Mutating a nanobody against a Micrococcales N-acetyltransferase

The target is an N-acetyltransferase from Micrococcales: MDAHVTKHPEQDRYVLTVDGQERGELTYLTSDTTIELPHTFVDPALRGTGLGVRLVREALEDIRDTTDLRVIPTCPFIATWLLKNPEYRDLTRR

The starting nanobody, numbered sequentially along the chain: EVQLVESGGGVVQPGGSLRLSCVASRIDVEDTFMAWYRQTPGNQRDWLATILDDGDILYADSVKGRFTVSRDNAKNTVYLQMNSLRPEDTALYYCRDIGNDYWGQGTLVTVSS

The predicted pose of the binder on its target:
């Protein structure tokens, strides 16, 4: 299983590809100072594989490393993940 | 199943104030991310503010400085204090538990002279 997470700024989203096929996305809405994360989707056939977590984690790491934007976590999946992963919580405090 | 009940809506003149309440059942409001949204007819719900489990609060630019969120954990309630109300604040206001993706039924705020 060959999985990659890539940013597609022309579509305002991060894309999860698995074996060359798009199987998930994390969409965002930016302002000058914030990035709202309202929606995450992963193909139901991939549920339980950890790829949803990978999509979220890698998107958050990219936001941390390449932007100064403050994360606004309005997606249920991302909010639940942040509750369990406090080391990423500083992204909501920038 | 989570239950969220909003209250405190009503009719107020421009420049006035209202305080909305959201009482939660079957969850503790300090264990999730709680949010306020509003909706006008024919439009999607607009995010206004989120209070995180640790008490940090995020605001949309459109309401920053006029709206304040607070939480009373003993009453399991989240509040939205709305000041300096304008006619464009007229909407149905919703409370949401983001982590569990539950919404209240909404409370109507009308700002008119």
């Amino acid at each position: 299983m060959d999985a990659h997470v890539t940013k597609h700024p022309e579509q305002d989203r991060y894309v999860l590809t698995v074996d060359g096929q798009e199987r998930g996305e994390l969409t965002y809405l930016t302002s000058d100072t914030t990035i709202e994360l309202p929606h995450t989707f992963v193909d139901p056939a991939l549920r339980g594989t950890g790829l949803g977590v990978r999509l979220v984690r890698e998107a958050l790491e990219d936001i941390r490393d390449t932007t100064d934007l403050r994360v606004i976590p309005t997606c249920p999946f991302i909010a639940t993940w942040l509750l369990k992963n406090p080391e990423y919580r500083d992204l909501t405090r920038r | 199943e989570v239950q969220l009940v909003e209250s405190g809506g009503g009719v107020v003149q421009p420049g006035g104030s209202l305080r909305l309440s959201c009482v939660a059942s079957r969850i503790d409001v300090e264990d999730t991310f709680m949010a306020w949204y509003r909706q006008t007819p024919g439009n999607q719900r607009d995010w206004l503010a989120t209070i995180l489990d640790d008490g940090d609060i995020l605001y949309a630019d459109s309401v920053k400085g006029r709206f304040t969120v607070s939480r009373d954990n003993a009453k399991n309630t989240v509040y939205l204090q709305m000041n300096s109300l304008r006619p464009e604040d007229t909407a149905l206001y919703y409370c949401r538990d983001i982590g569990n993706d539950y919404w209240g039924q909404g409370t109507l705020v009308t700002v008119s002279s």

All structures and mutation effects here come from computer prediction rather than measurement.

Under I98E, in the binder's CDR3, predicted affinity for the target goes down. The isoleucine rests against target T74 and A79, whereas glutamate only grazes that area. A charged group is probably a poor substitute on this largely nonpolar patch, and the starting design remains the baseline.

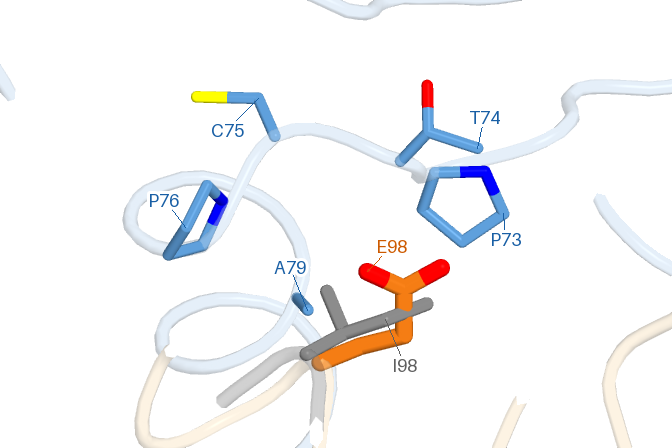
I98E near target P73, T74, P76 and A79, with the old side chain gray, the new one orange and target residues blue. Each close-up shows one of several predicted models, with close polar atoms joined by dashes; the text counts only contacts that most of the models share.

If the binder takes on D31N in CDR1 and D101E in CDR3, its engagement with the target will likely be severely impaired. In the baseline, D31 only brushes target L83 and D101 sits against target P76. Both mutations look conservative, yet the model cannot place this variant reliably. Either could be responsible, and neither is kept.

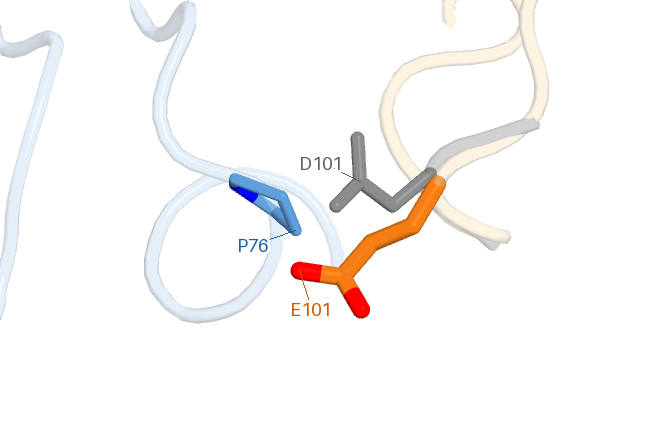
D101E beside target P76.

For predicted binding, D56S in CDR2 is neutral. The aspartate forms a salt bridge with target R93, which the short, uncharged serine hardly reaches. That bridge seems dispensable, perhaps because binder D54 also pairs with R93. With nothing gained, the baseline keeps D56.

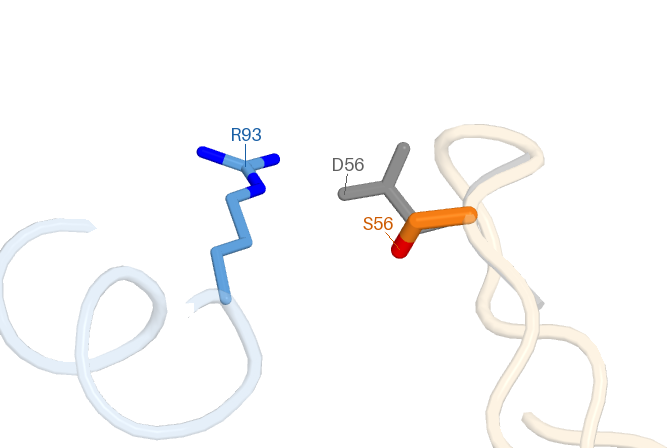
D56S beside target R93.

Per the model, binding after the CDR3 mutations R96P and G99N moves sharply downward from the baseline. R96 hydrogen-bonds to the backbone of target T74, and the backbone of G99 bonds to target T80. The variant has no dependable docked position and is dropped. Proline cannot replace arginine's hydrogen bond, but this pair doesn't separate that loss from any effect of the asparagine.

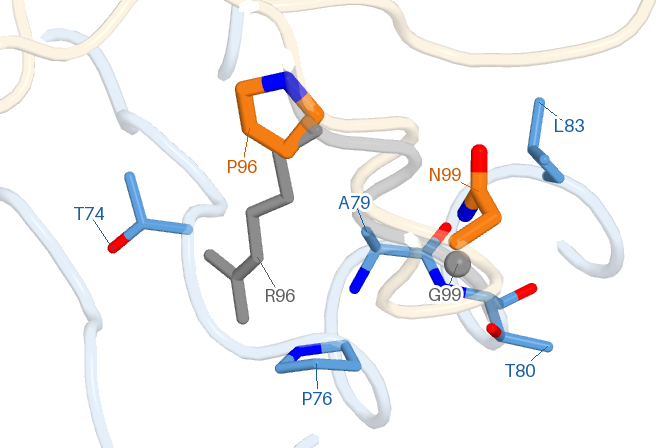
R96P and G99N with target T74, P76, A79, T80 and L83.

Once D54G in CDR2 and I98F in CDR3 are made, the predicted interaction is badly undermined. Glycine removes the carboxylate that pairs with target R93, while phenylalanine puts a rigid ring where isoleucine fits against target T74 and A79. No convincing complex emerges, so I can't apportion the blame. The baseline stands.

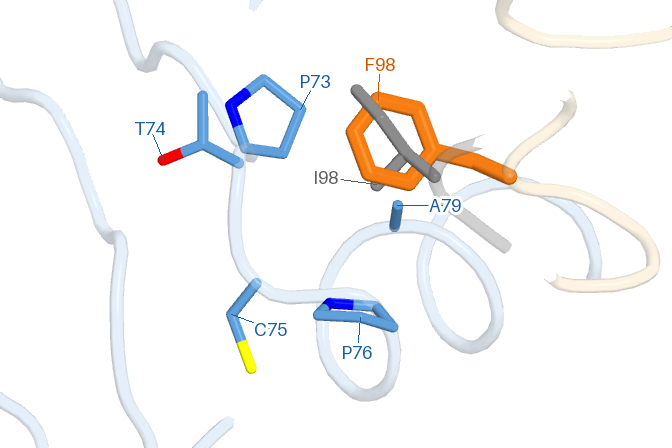
I98F near target P73, T74, P76 and A79.

Against the target, the R96T variant is predicted to perform far worse than the baseline. This time the CDR3 arginine is changed alone, and that is enough to leave the docking uncertain. Threonine can donate a hydrogen bond but is probably too short to reach the backbone of target T74. R96 stays.

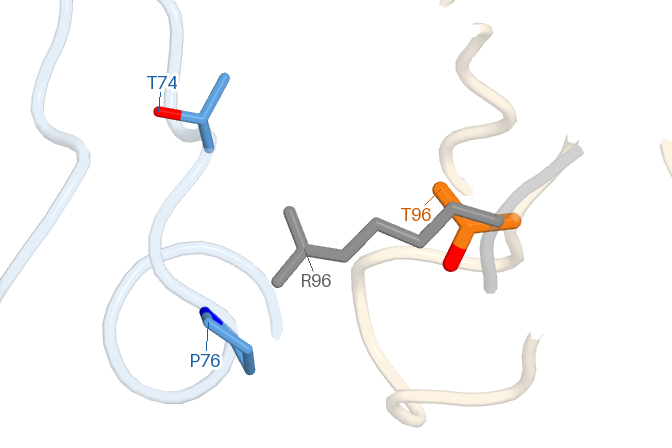
R96T with target T74 and P76.

Under D53Y, in CDR2, computed affinity drops steeply. The aspartate both lies against target L83 and forms a salt bridge with target R89. With tyrosine, the model finds no trustworthy arrangement. Lost charge, added bulk or both could explain that, and D53 is retained.

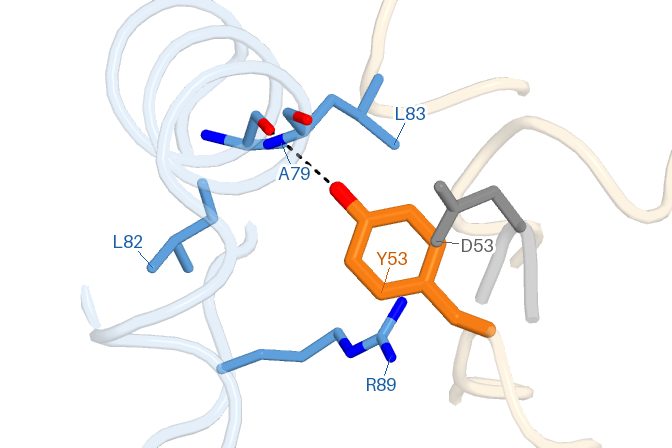
D53Y with target A79, L82, L83 and R89.

If the binder takes on T32W in CDR1, its engagement will likely be greatly enhanced. Threonine scarcely touches target L83, but tryptophan packs against it, plausibly covering an exposed hydrophobic side chain on the helix. Neighboring binder F33 also picks up target R89, although the backbone bond from binder G99 to target T80 disappears. This variant becomes the baseline.

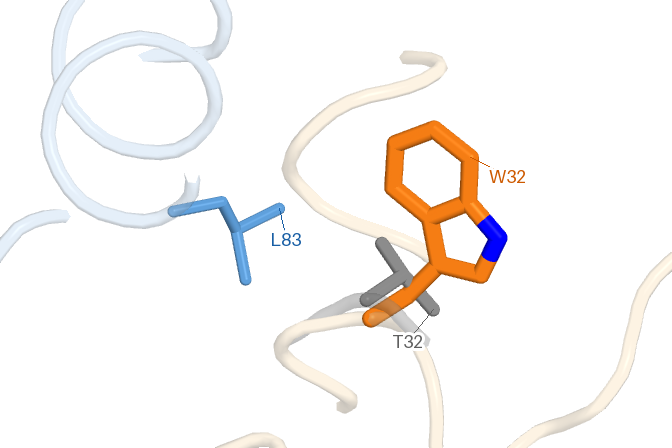
T32W beside target L83.

For modelled binding, W32F is detrimental. Phenylalanine keeps this CDR1 position aromatic but makes only glancing contact with target L83. Taken with the original threonine, this suggests that the reach and breadth of tryptophan's ring system matter. W32 stays.

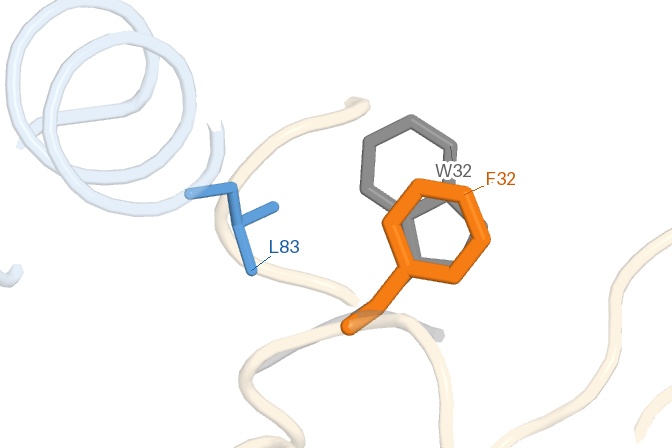
W32F beside target L83.

Per the model, binding after D56F moves neither up nor down appreciably. In the current baseline, this CDR2 aspartate bridges to target R70 and R93. Phenylalanine lies against R93 instead, as aromatic rings often do with arginine, and the bond from binder G99 to target T80 returns. The position again looks tolerant, and the baseline is unchanged.

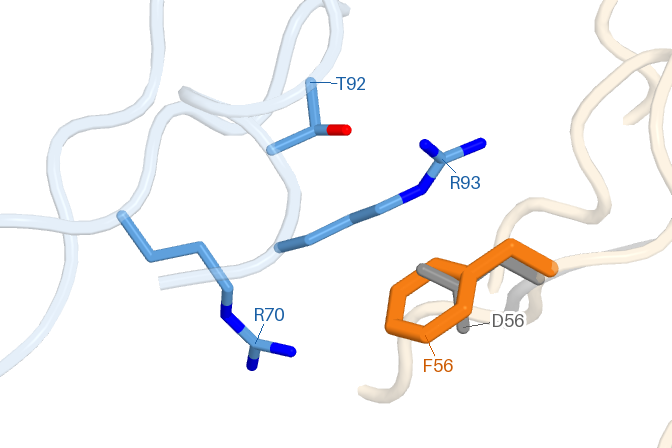
D56F with target R70, T92 and R93.

Once D101F is made in CDR3, the predicted interaction is severely weakened. The aspartate sits against target P76, and although aromatic rings often stack well on proline, this variant has no credible binding mode. Aspartate's size or its influence on the loop may matter, but the contacts don't settle it. D101 is kept.

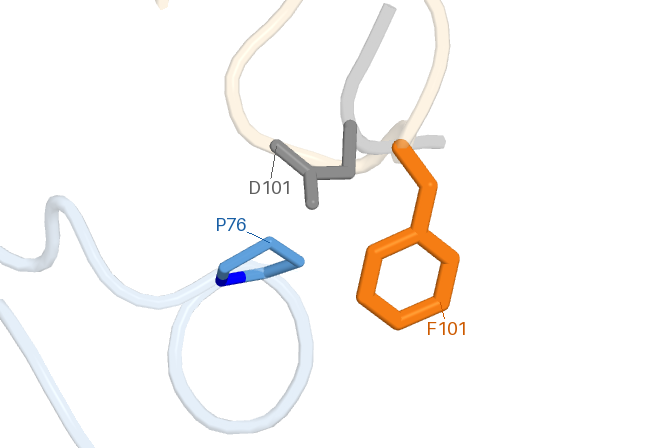
D101F beside target P76.

The R96L variant is expected to perform far worse against the target than the baseline. Leucine's side chain cannot hydrogen-bond to the backbone of target T74, and the model again fails to settle on a complex. Even with W32 present, CDR3 appears to need the arginine's long, polar reach, so it stays.

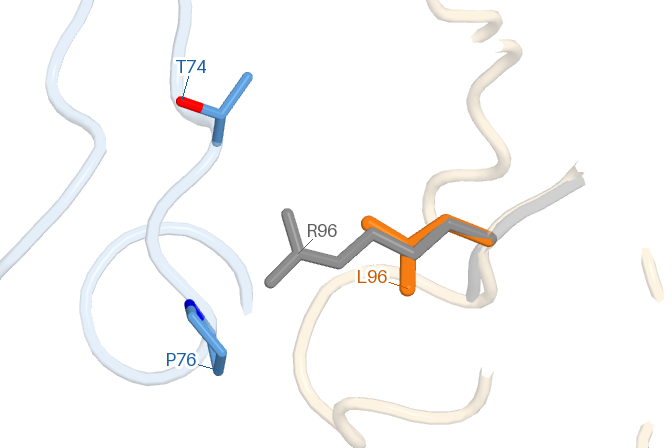
R96L, laid onto the earlier design's pose, with target T74 and P76.

Under L58S, in CDR2, predicted affinity goes up. Leucine leans on R70 and I72 in a target strand, while serine gives up that packing and hydrogen-bonds to R70. Binder L52 also comes to rest against target T92. A small polar group may suit the arginine better and let the loop seat more closely. S58 joins W32 in the baseline.

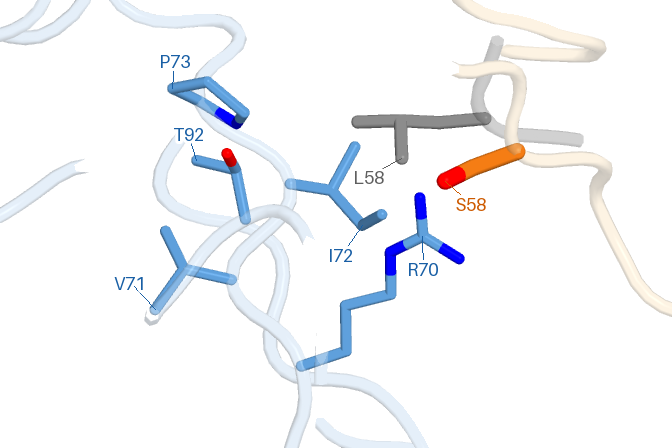
L58S with target R70, I72, P73 and T92.

If the binder takes on D54N, its engagement will likely be preserved. This CDR2 aspartate now forms salt bridges with target R89 and R93, both of which asparagine touches only lightly. Binder D53 and D56 may supply enough negative charge to cover the loss. The baseline keeps D54.

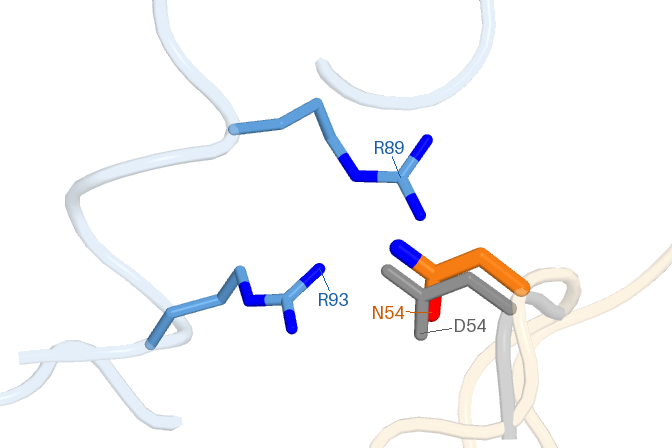
D54N with target R89 and R93.

For predicted binding, T50V in CDR2 together with G99P in CDR3 is beneficial. Position 50 only skims target I72 with either residue. G99 is barely in contact with the target helix, whereas proline nestles against A79 and L83 and restores the backbone bond to T80. Binder R96 gains contact with target P76, while binder F33 lets go of target L82 and binder I98 of target A79. Proline may help by filling space and stiffening the loop, but neither mutation is tested alone. Both enter the baseline.

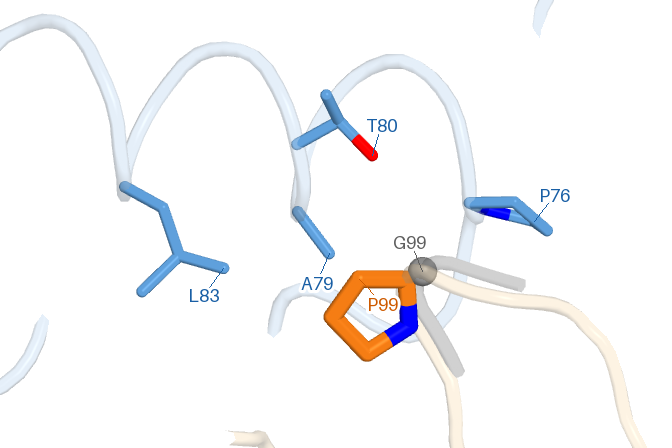
G99P with target P76, A79, T80 and L83.

Per the model, binding after D56I in CDR2 and P99M in CDR3 stays about level with the baseline. Isoleucine replaces the salt bridge to target R93 with packing. Methionine still covers target A79 and L83 but lacks the backbone bond to T80. Binder W32 and F33 also lose their packing on target L83, and binder R96 its packing on target P76. The contacts don't explain why these losses cost so little, and neither mutation is adopted.

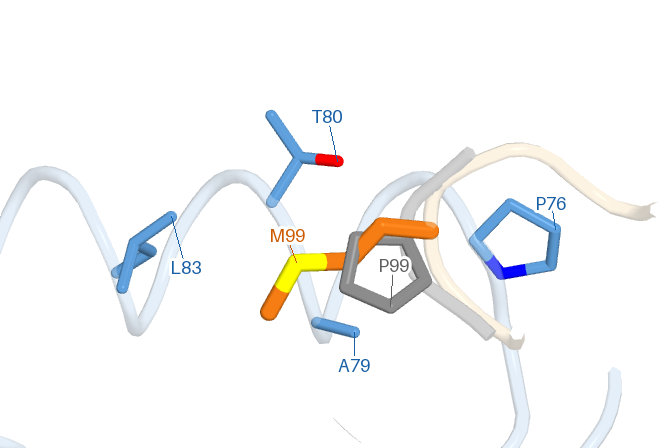
P99M with target P76, A79, T80 and L83.

Once R96L and D101T are made in CDR3, the modelled interaction is heavily undermined. Leucine holds no consistent contact where arginine engages target T74 and P76, and threonine only brushes P76. Binder P99 loses its bond to target T80, though binder F33 regains target L82. R96L is already very costly alone, so this says little about D101T. The baseline stands.

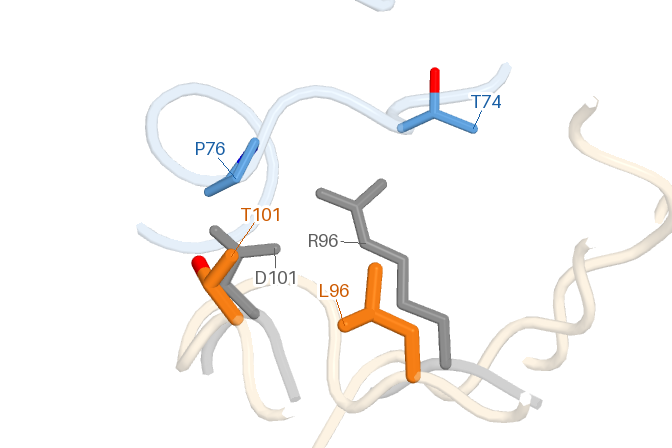
R96L and D101T with target T74 and P76.

The best design overall carries T32W, T50V, L58S and G99P. It is predicted to bind far better than the start, with a confidently modelled interface: EVQLVESGGGVVQPGGSLRLSCVASRIDVEDWFMAWYRQTPGNQRDWLAVILDDGDISYADSVKGRFTVSRDNAKNTVYLQMNSLRPEDTALYYCRDIPNDYWGQGTLVTVSS

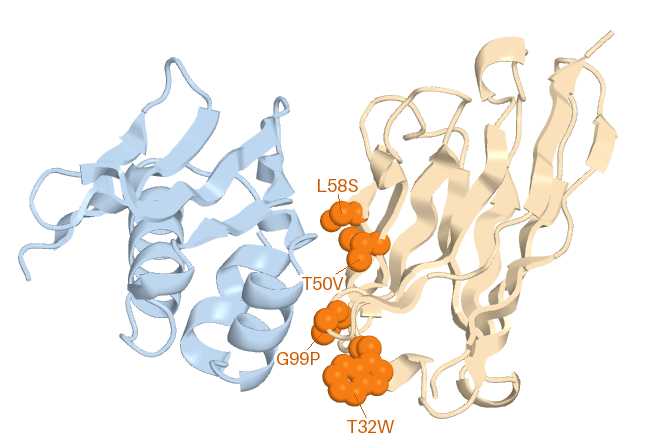
The final complex, with the target pale blue, the binder pale orange and side chains that differ from the start as orange spheres.

The predictions favor a binder that covers target A79 and L83 with nonpolar side chains: tryptophan at 32, phenylalanine at 33 and proline at 99, with methionine at 99 tolerated alongside D56I. Around target T74 and P76, they favor arginine at 96 for its hydrogen bond to the target backbone, isoleucine at 98 and aspartate at 101. Framework W47 rests on target E36, I72 and T74, and binder L52 on target T92, though neither is varied.

Facing the target's arginines, the model prefers aspartate at 53 for R89 and serine over leucine at 58 for R70. The salt bridges from binder positions 54 and 56 look individually expendable, with 56 accepting polar or hydrophobic residues. The changes it argues against are replacing R96, putting tyrosine at 53, glutamate at 98 or phenylalanine at 101, and shrinking W32.